Mutating an antibody against the DRBM domain of ribonuclease 3

The target was the DRBM domain of ribonuclease 3 from Anaplasma marginale.

Target sequence: DPKTALQEWVQGRGWAMPLYKLVSKSGPEHKPVFAVEVSIQEHGNVLGTGSSKKLAEQEAAKLMLKKITE

Starting antibody Fv, numbered sequentially along each chain: VH: EVKLVESGGDLVKPGGSLKLSCAASGFTFSDYDMSWVRQTPDKRLEWVATIRDNGNDKYYPDSVKGRFTISRDNAKNTLYLQIDSLKSEDTAIYFCARAEVLNSFDYWGQGTSVTVSS VL: DIVMTQSPATLSVTPGDRVSLSCRASQTVTLTLHWYQQKSHESPRLLIKFAQNLESGIPSRFSGSGSGSDFTLSINSVEPEDVGVYYCQNGYGSTPTFGGGTKLEIK

Every verdict on binding came from a predicted interface score, and the structures too were computed rather than measured.

The first mutant, light-chain T32K in CDR-L1, was superior by the score to the starting design. The threonine had made no steady contact with the target, whereas the longer lysine just reached target V23. Meanwhile, heavy-chain D53 stopped packing against target P28, as did heavy-chain L102 against target S24, so the contacts did not readily explain the gain. This mutant became the reference, the best design so far and the base for further mutations.

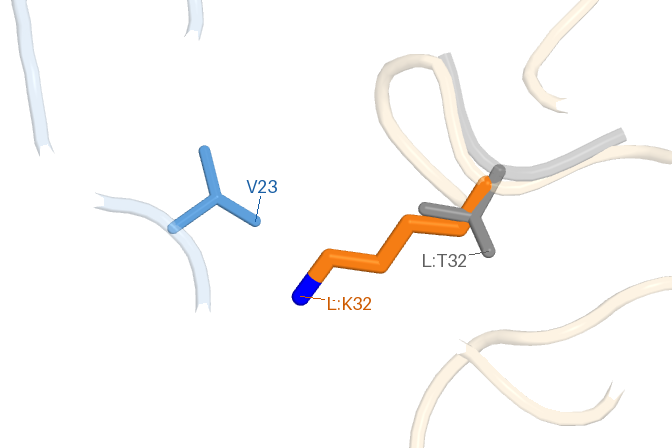
Light-chain T32K near target V23, with the old side chain in gray, the new one in orange and the target in blue. In every panel, a dashed line is a polar contact in that particular model; a bond that most other predictions lack is treated as absent in the text.

Heavy-chain V101Q, in CDR-H3, was far inferior to the reference by the score and was dropped. The valine had rested against V33 on a target strand, a pairing of two small hydrophobic side chains. With glutamine, the antibody could not be placed confidently on the target. A longer, polar side chain probably suited this spot poorly.

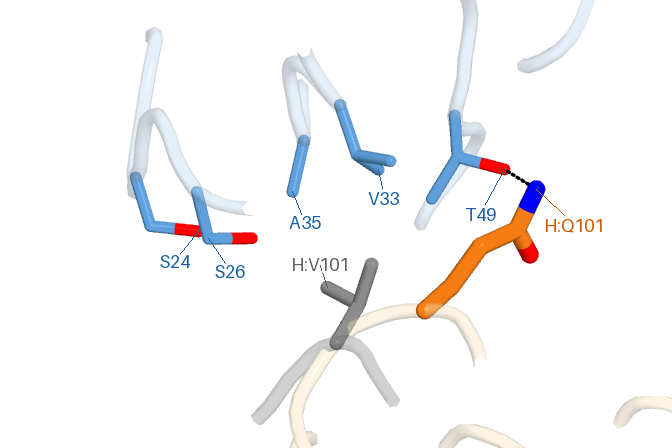
Heavy-chain V101Q with target S24, S26, V33, A35 and T49.

Light-chain N53L, in CDR-L2, also scored as far inferior. The asparagine had formed a hydrogen bond to the backbone of target L47, and the mutant had no reliable predicted arrangement. Leucine is similar in size but its side chain cannot form hydrogen bonds, which suggested that the polar group mattered.

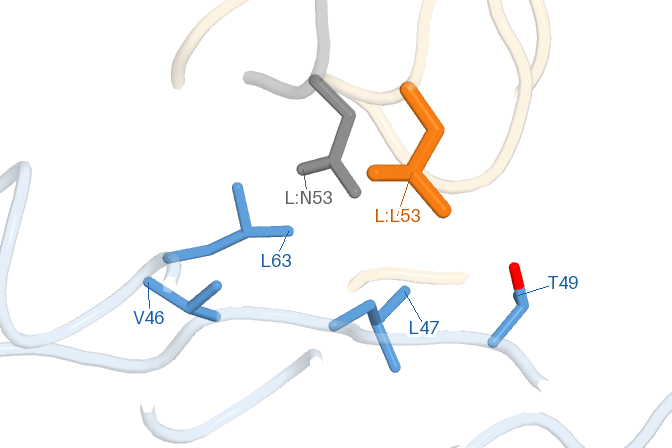
Light-chain N53L with target V46, L47, T49 and L63.

With heavy-chain D31Y in CDR-H1, the design was inferior by the score, and the reference stood. The aspartate had engaged a target loop by lying against P28, hydrogen bonding to H30 and forming a salt bridge with K31. Tyrosine packed against these same residues and kept a hydrogen bond to H30, but the added packing apparently did not repay the lost charge.

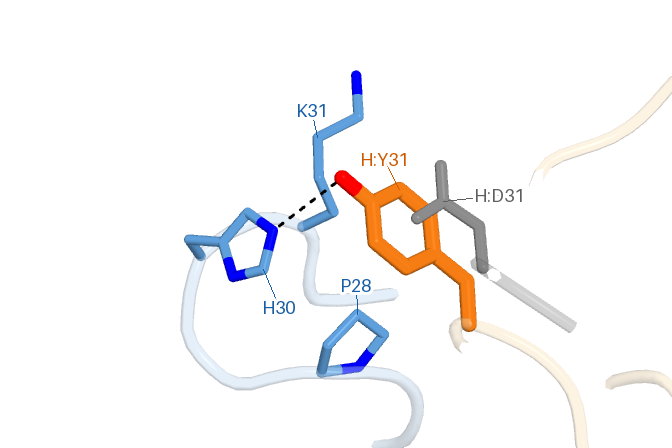
Heavy-chain D31Y beside target P28, H30 and K31.

Light-chain F50Y, which added a hydroxyl to a ring in CDR-L2, proved inferior as well. Both rings lay against target L47 and T49, but in the mutant, nearby light-chain Q52 lost its packing against target V46. The hydroxyl may have been awkward to accommodate, nudging the loop out of place.

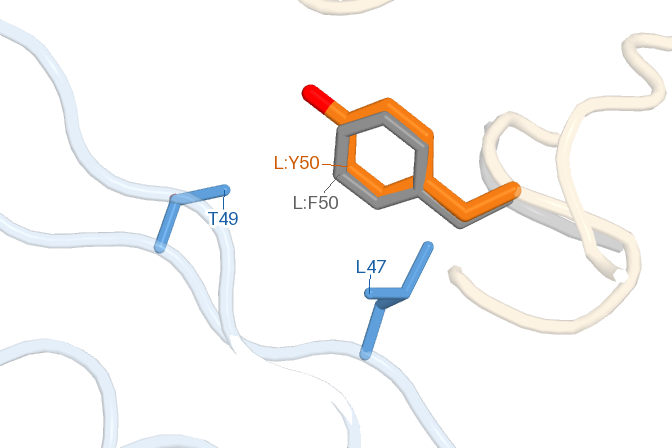
Light-chain F50Y with target L47 and T49.

The score put heavy-chain D31S far below the reference. Where aspartate had held target P28, H30 and K31, serine yielded no dependable model of the complex. It is both shorter and uncharged, so it probably gave up the salt bridge without the packing that tyrosine had offered in exchange.

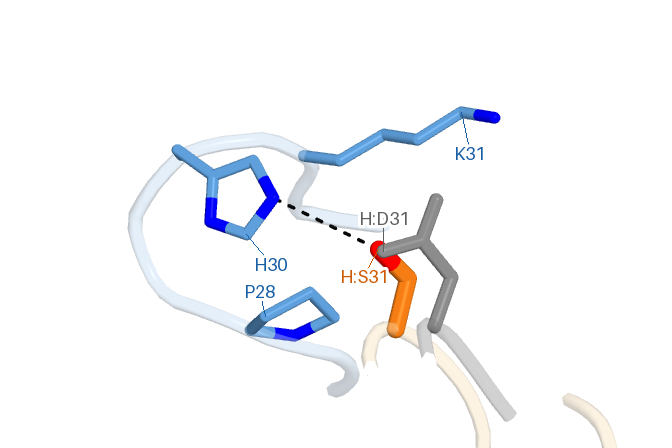
Heavy-chain D31S beside target P28, H30 and K31.

Light-chain L31V, in CDR-L1, was far inferior by the score. Leucine had stretched across N45, V46 and L47 on a target strand. Valine kept N45 and L47 but missed V46, and light-chain Q52 also stopped packing there. Being hydrophobic was apparently not enough without leucine's reach and shape.

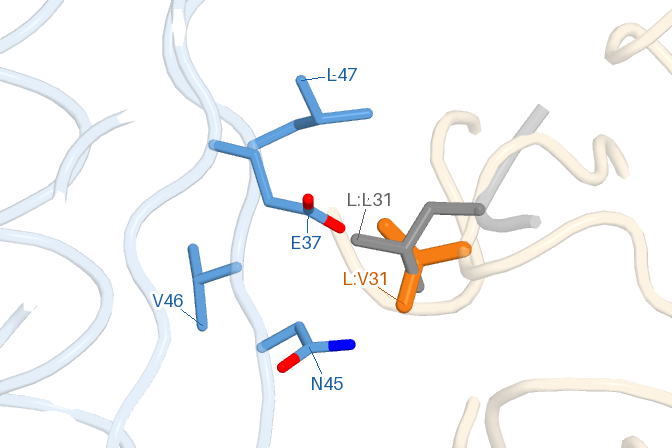
Light-chain L31V with target E37, N45, V46 and L47.

The next mutant combined heavy-chain D31N and D53I with light-chain L31M and N53V, and was far inferior. No trustworthy pose emerged. The mutations removed the charge facing target K31 and the side chain bonded to the target L47 backbone, and replaced the leucine along that strand. Heavy-chain D53, in CDR-H2, had only grazed target G27 and P28. The loss could not be assigned to any one mutation.

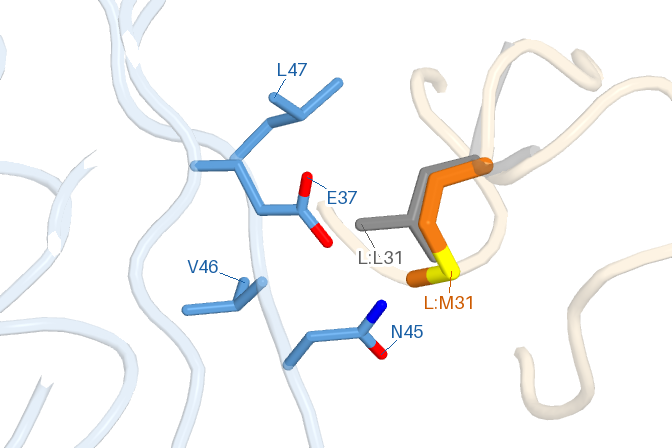
Light-chain L31M, overlaid on the reference pose, with target E37, N45, V46 and L47.

Light-chain L31F, Q52S, N53S and G91A together were likewise far inferior by the score, and left the antibody's placement uncertain. Light-chain Q52 had packed against target V46 and hydrogen bonded to target K67 and the N45 backbone. Serines at 52 and 53 may have been too short to preserve the CDR-L2 hydrogen bonds, and phenylalanine too bulky at 31, though these effects were not separated. Light-chain G91, in CDR-L3, had made no steady contact.

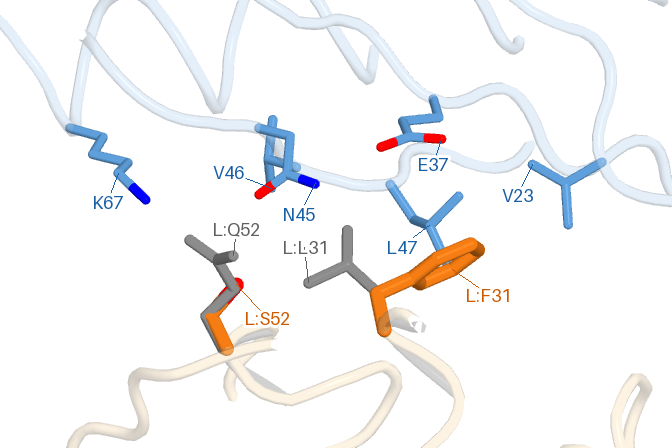
Light-chain L31F and Q52S, overlaid on the reference pose, with target N45, V46, L47 and K67.

On its own, light-chain L31K gave a far inferior score. Leucine's packing along target N45 to L47 gave way to a complex that could not be modelled with confidence. Lysine had the length that valine lacked, but its flexible, charged side chain was probably a poor partner for target V46 and L47.

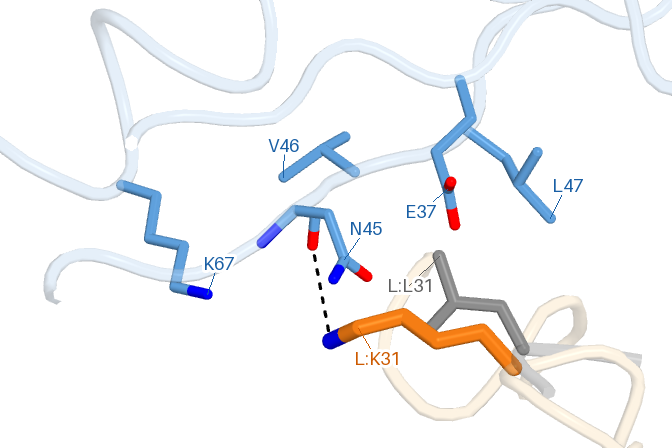
Light-chain L31K with target E37, N45, V46, L47 and K67.

Heavy-chain D31M was also far inferior, with no settled pose. Methionine could in principle cover target P28, but it offers no charge for target K31 and little hydrogen bonding for target H30. Hydrophobic contact alone did not seem to satisfy this loop.

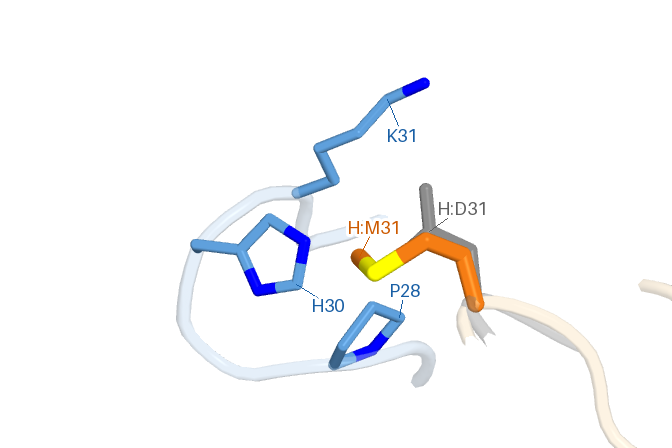
Heavy-chain D31M, overlaid on the reference pose, with target P28, H30 and K31.

Heavy-chain D53E and L102R, joined by light-chain L31I and N53D, made a mutant far inferior by the score. Its contacts could not be read reliably. In the reference, heavy-chain L102 of CDR-H3 had brushed target V23, S24 and L47, so arginine brought charge to a largely nonpolar patch. Aspartate at light-chain 53 lacked asparagine's hydrogen bond donor, and isoleucine changed the branching at light-chain 31. Any of the mutations might have contributed.

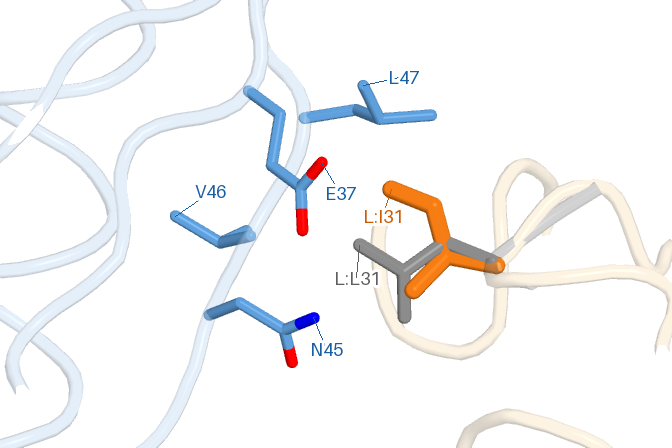
Light-chain L31I, overlaid on the reference pose, with target E37, N45, V46 and L47.

A mutant carrying heavy-chain D31E and L102N with light-chain F50L and N53Y was far inferior too, and lacked a credible docked structure. Glutamate preserved the negative charge facing target K31, but the ring against target L47 and T49 was gone, as was the asparagine bonded to the L47 backbone. Whether glutamate alone would have been tolerated remained open.

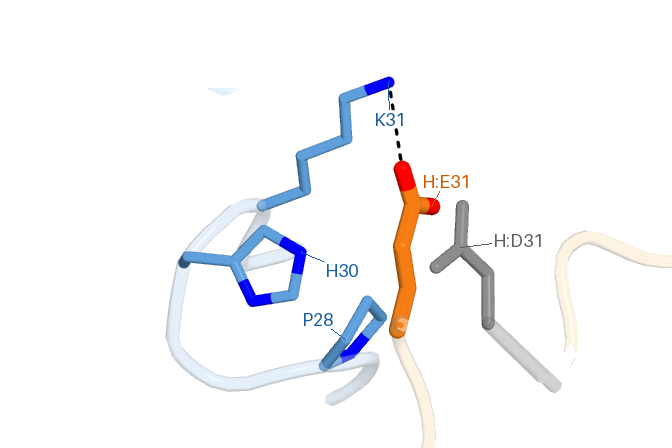
Heavy-chain D31E beside target P28, H30 and K31.

Combining heavy-chain D31V with light-chain F50I, Q52T and N53I again gave a far inferior score and an uncertain pose. All the new side chains branch close to the backbone. They replaced the residues responsible for the salt bridge, the aromatic packing and the CDR-L2 hydrogen bonds, so the grip on both the target loop and the strand plausibly suffered.

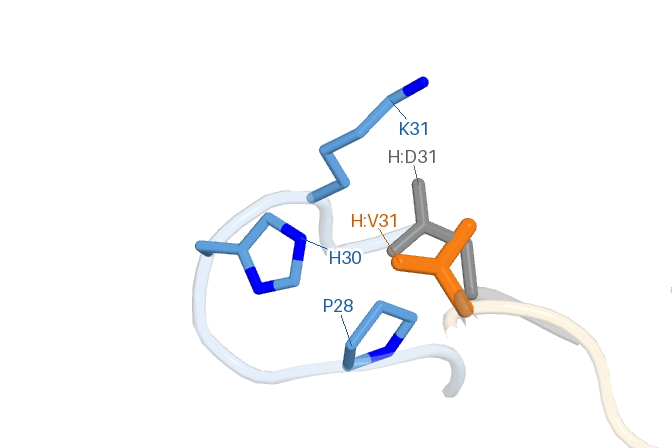
Heavy-chain D31V, overlaid on the reference pose, with target P28, H30 and K31.

Light-chain L31E was far inferior to the reference, which still carried only light-chain T32K. No convincing arrangement replaced leucine's contacts with target N45, V46 and L47. Since both charges had now fared badly, as had the shorter valine, the position seemed to need a nonpolar side chain of sufficient length.

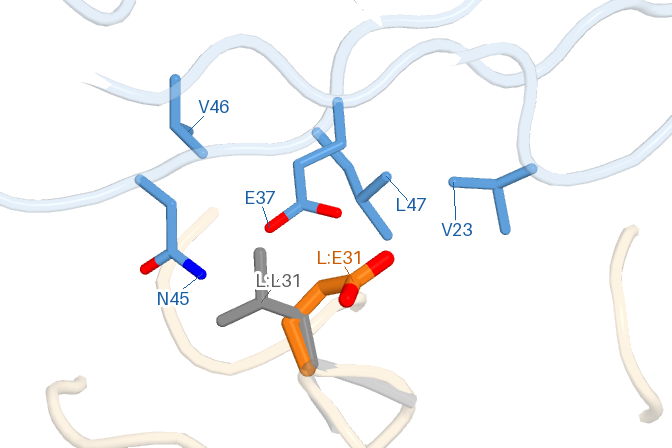
Light-chain L31E, overlaid on the reference pose, with target V23, E37, N45, V46 and L47.

Heavy-chain D53Y was superior by the score. The aspartate had only skimmed target G27 and P28, whereas tyrosine packed against P28. Aromatic rings often sit well against proline, and that pairing probably made better use of a loosely engaged position. The mutation joined light-chain T32K in the new reference.

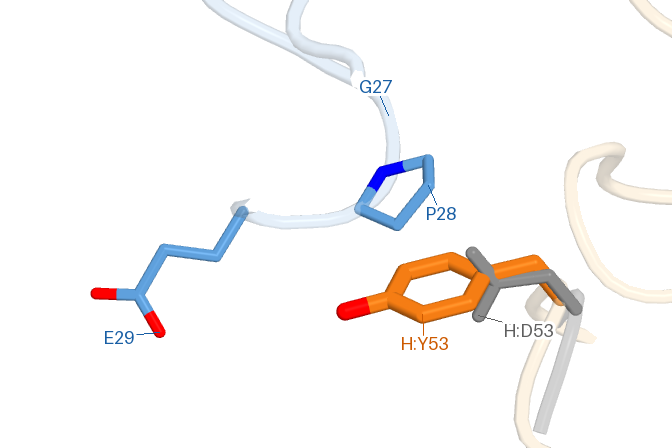
Heavy-chain D53Y with target G27, P28 and E29.

Against this reference, light-chain N53M was far inferior and was set aside. Methionine traded the hydrogen bond to the target L47 backbone for glancing contacts with target L47, G48, T49 and L63, and heavy-chain L102 lost packing against target V23. As with leucine here, a nonpolar side chain seemed unable to stand in for the hydrogen bond.

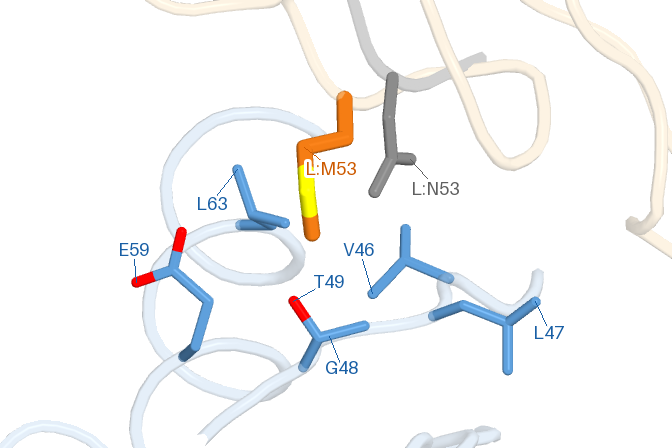
Light-chain N53M with target L47, G48, T49 and L63.

Heavy-chain S104A in CDR-H3, together with light-chain G93D, S94D and P96A in CDR-L3, was superior by the score and became the reference. None of these positions made steady contact with the target before or after. Elsewhere, heavy-chain L102 shifted its packing from target V23 to S24, and light-chain Q52 stopped packing against target V46. The contacts did not explain the gain. Altered loop shape or overall charge may have helped, but no single mutation could be credited.

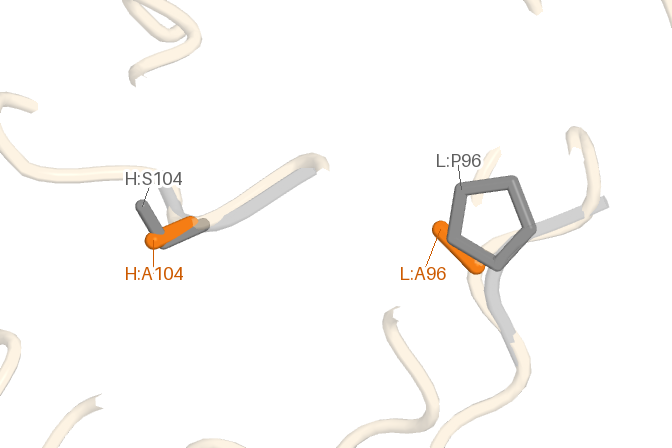
Heavy-chain S104A and light-chain P96A, with no target residue near enough to draw.

That mutant was the best design overall, far superior to the start by the score and with a confidently predicted interface. It carried heavy-chain D53Y and S104A, and light-chain T32K, G93D, S94D and P96A.

Final sequence: VH: EVKLVESGGDLVKPGGSLKLSCAASGFTFSDYDMSWVRQTPDKRLEWVATIRYNGNDKYYPDSVKGRFTISRDNAKNTLYLQIDSLKSEDTAIYFCARAEVLNAFDYWGQGTSVTVSS VL: DIVMTQSPATLSVTPGDRVSLSCRASQTVTLKLHWYQQKSHESPRLLIKFAQNLESGIPSRFSGSGSGSDFTLSINSVEPEDVGVYYCQNGYDDTATFGGGTKLEIK

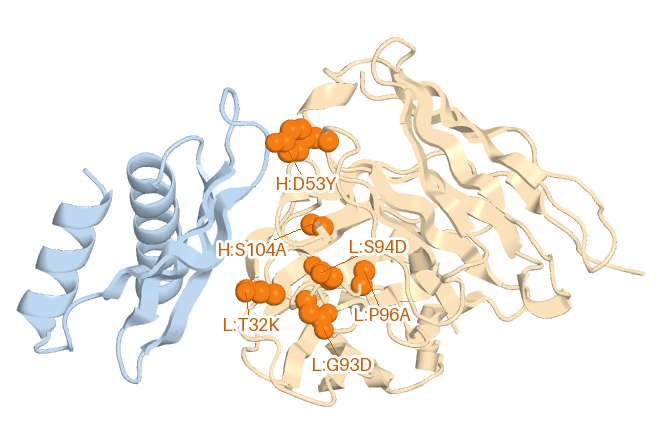
The final complex, with the target in pale blue, the antibody in pale orange and the mutated side chains as orange spheres.

Along the target strand from N45 to T49, the predictions favored a close fit of nonpolar packing and hydrogen bonds. That meant leucine at light-chain 31, phenylalanine at light-chain 50, and asparagine at light-chain 53 to meet the L47 backbone. Light-chain Q52 bonded to the target N45 backbone and K67, although it was never mutated alone. In the final model, light-chain S67 in the framework also hydrogen bonded to target N45, and the long lysine at light-chain 32 packed against target V23.

At the target loop, the predictions favored tyrosine at heavy-chain 53, covering G27 and P28, and aspartate at heavy-chain 31, which kept its contacts with P28 and H30 even though the final model lacked the salt bridge to K31. Target V33 was better served by the small, hydrophobic heavy-chain V101 than by glutamine. The changes to avoid were charge or a shorter side chain at light-chain 31, a hydroxyl on light-chain F50, nonpolar replacements for light-chain N53 and neutral ones for heavy-chain D31. Gains in predicted binding came from keeping those residues and changing positions that touched the target lightly or had no steady contact with it.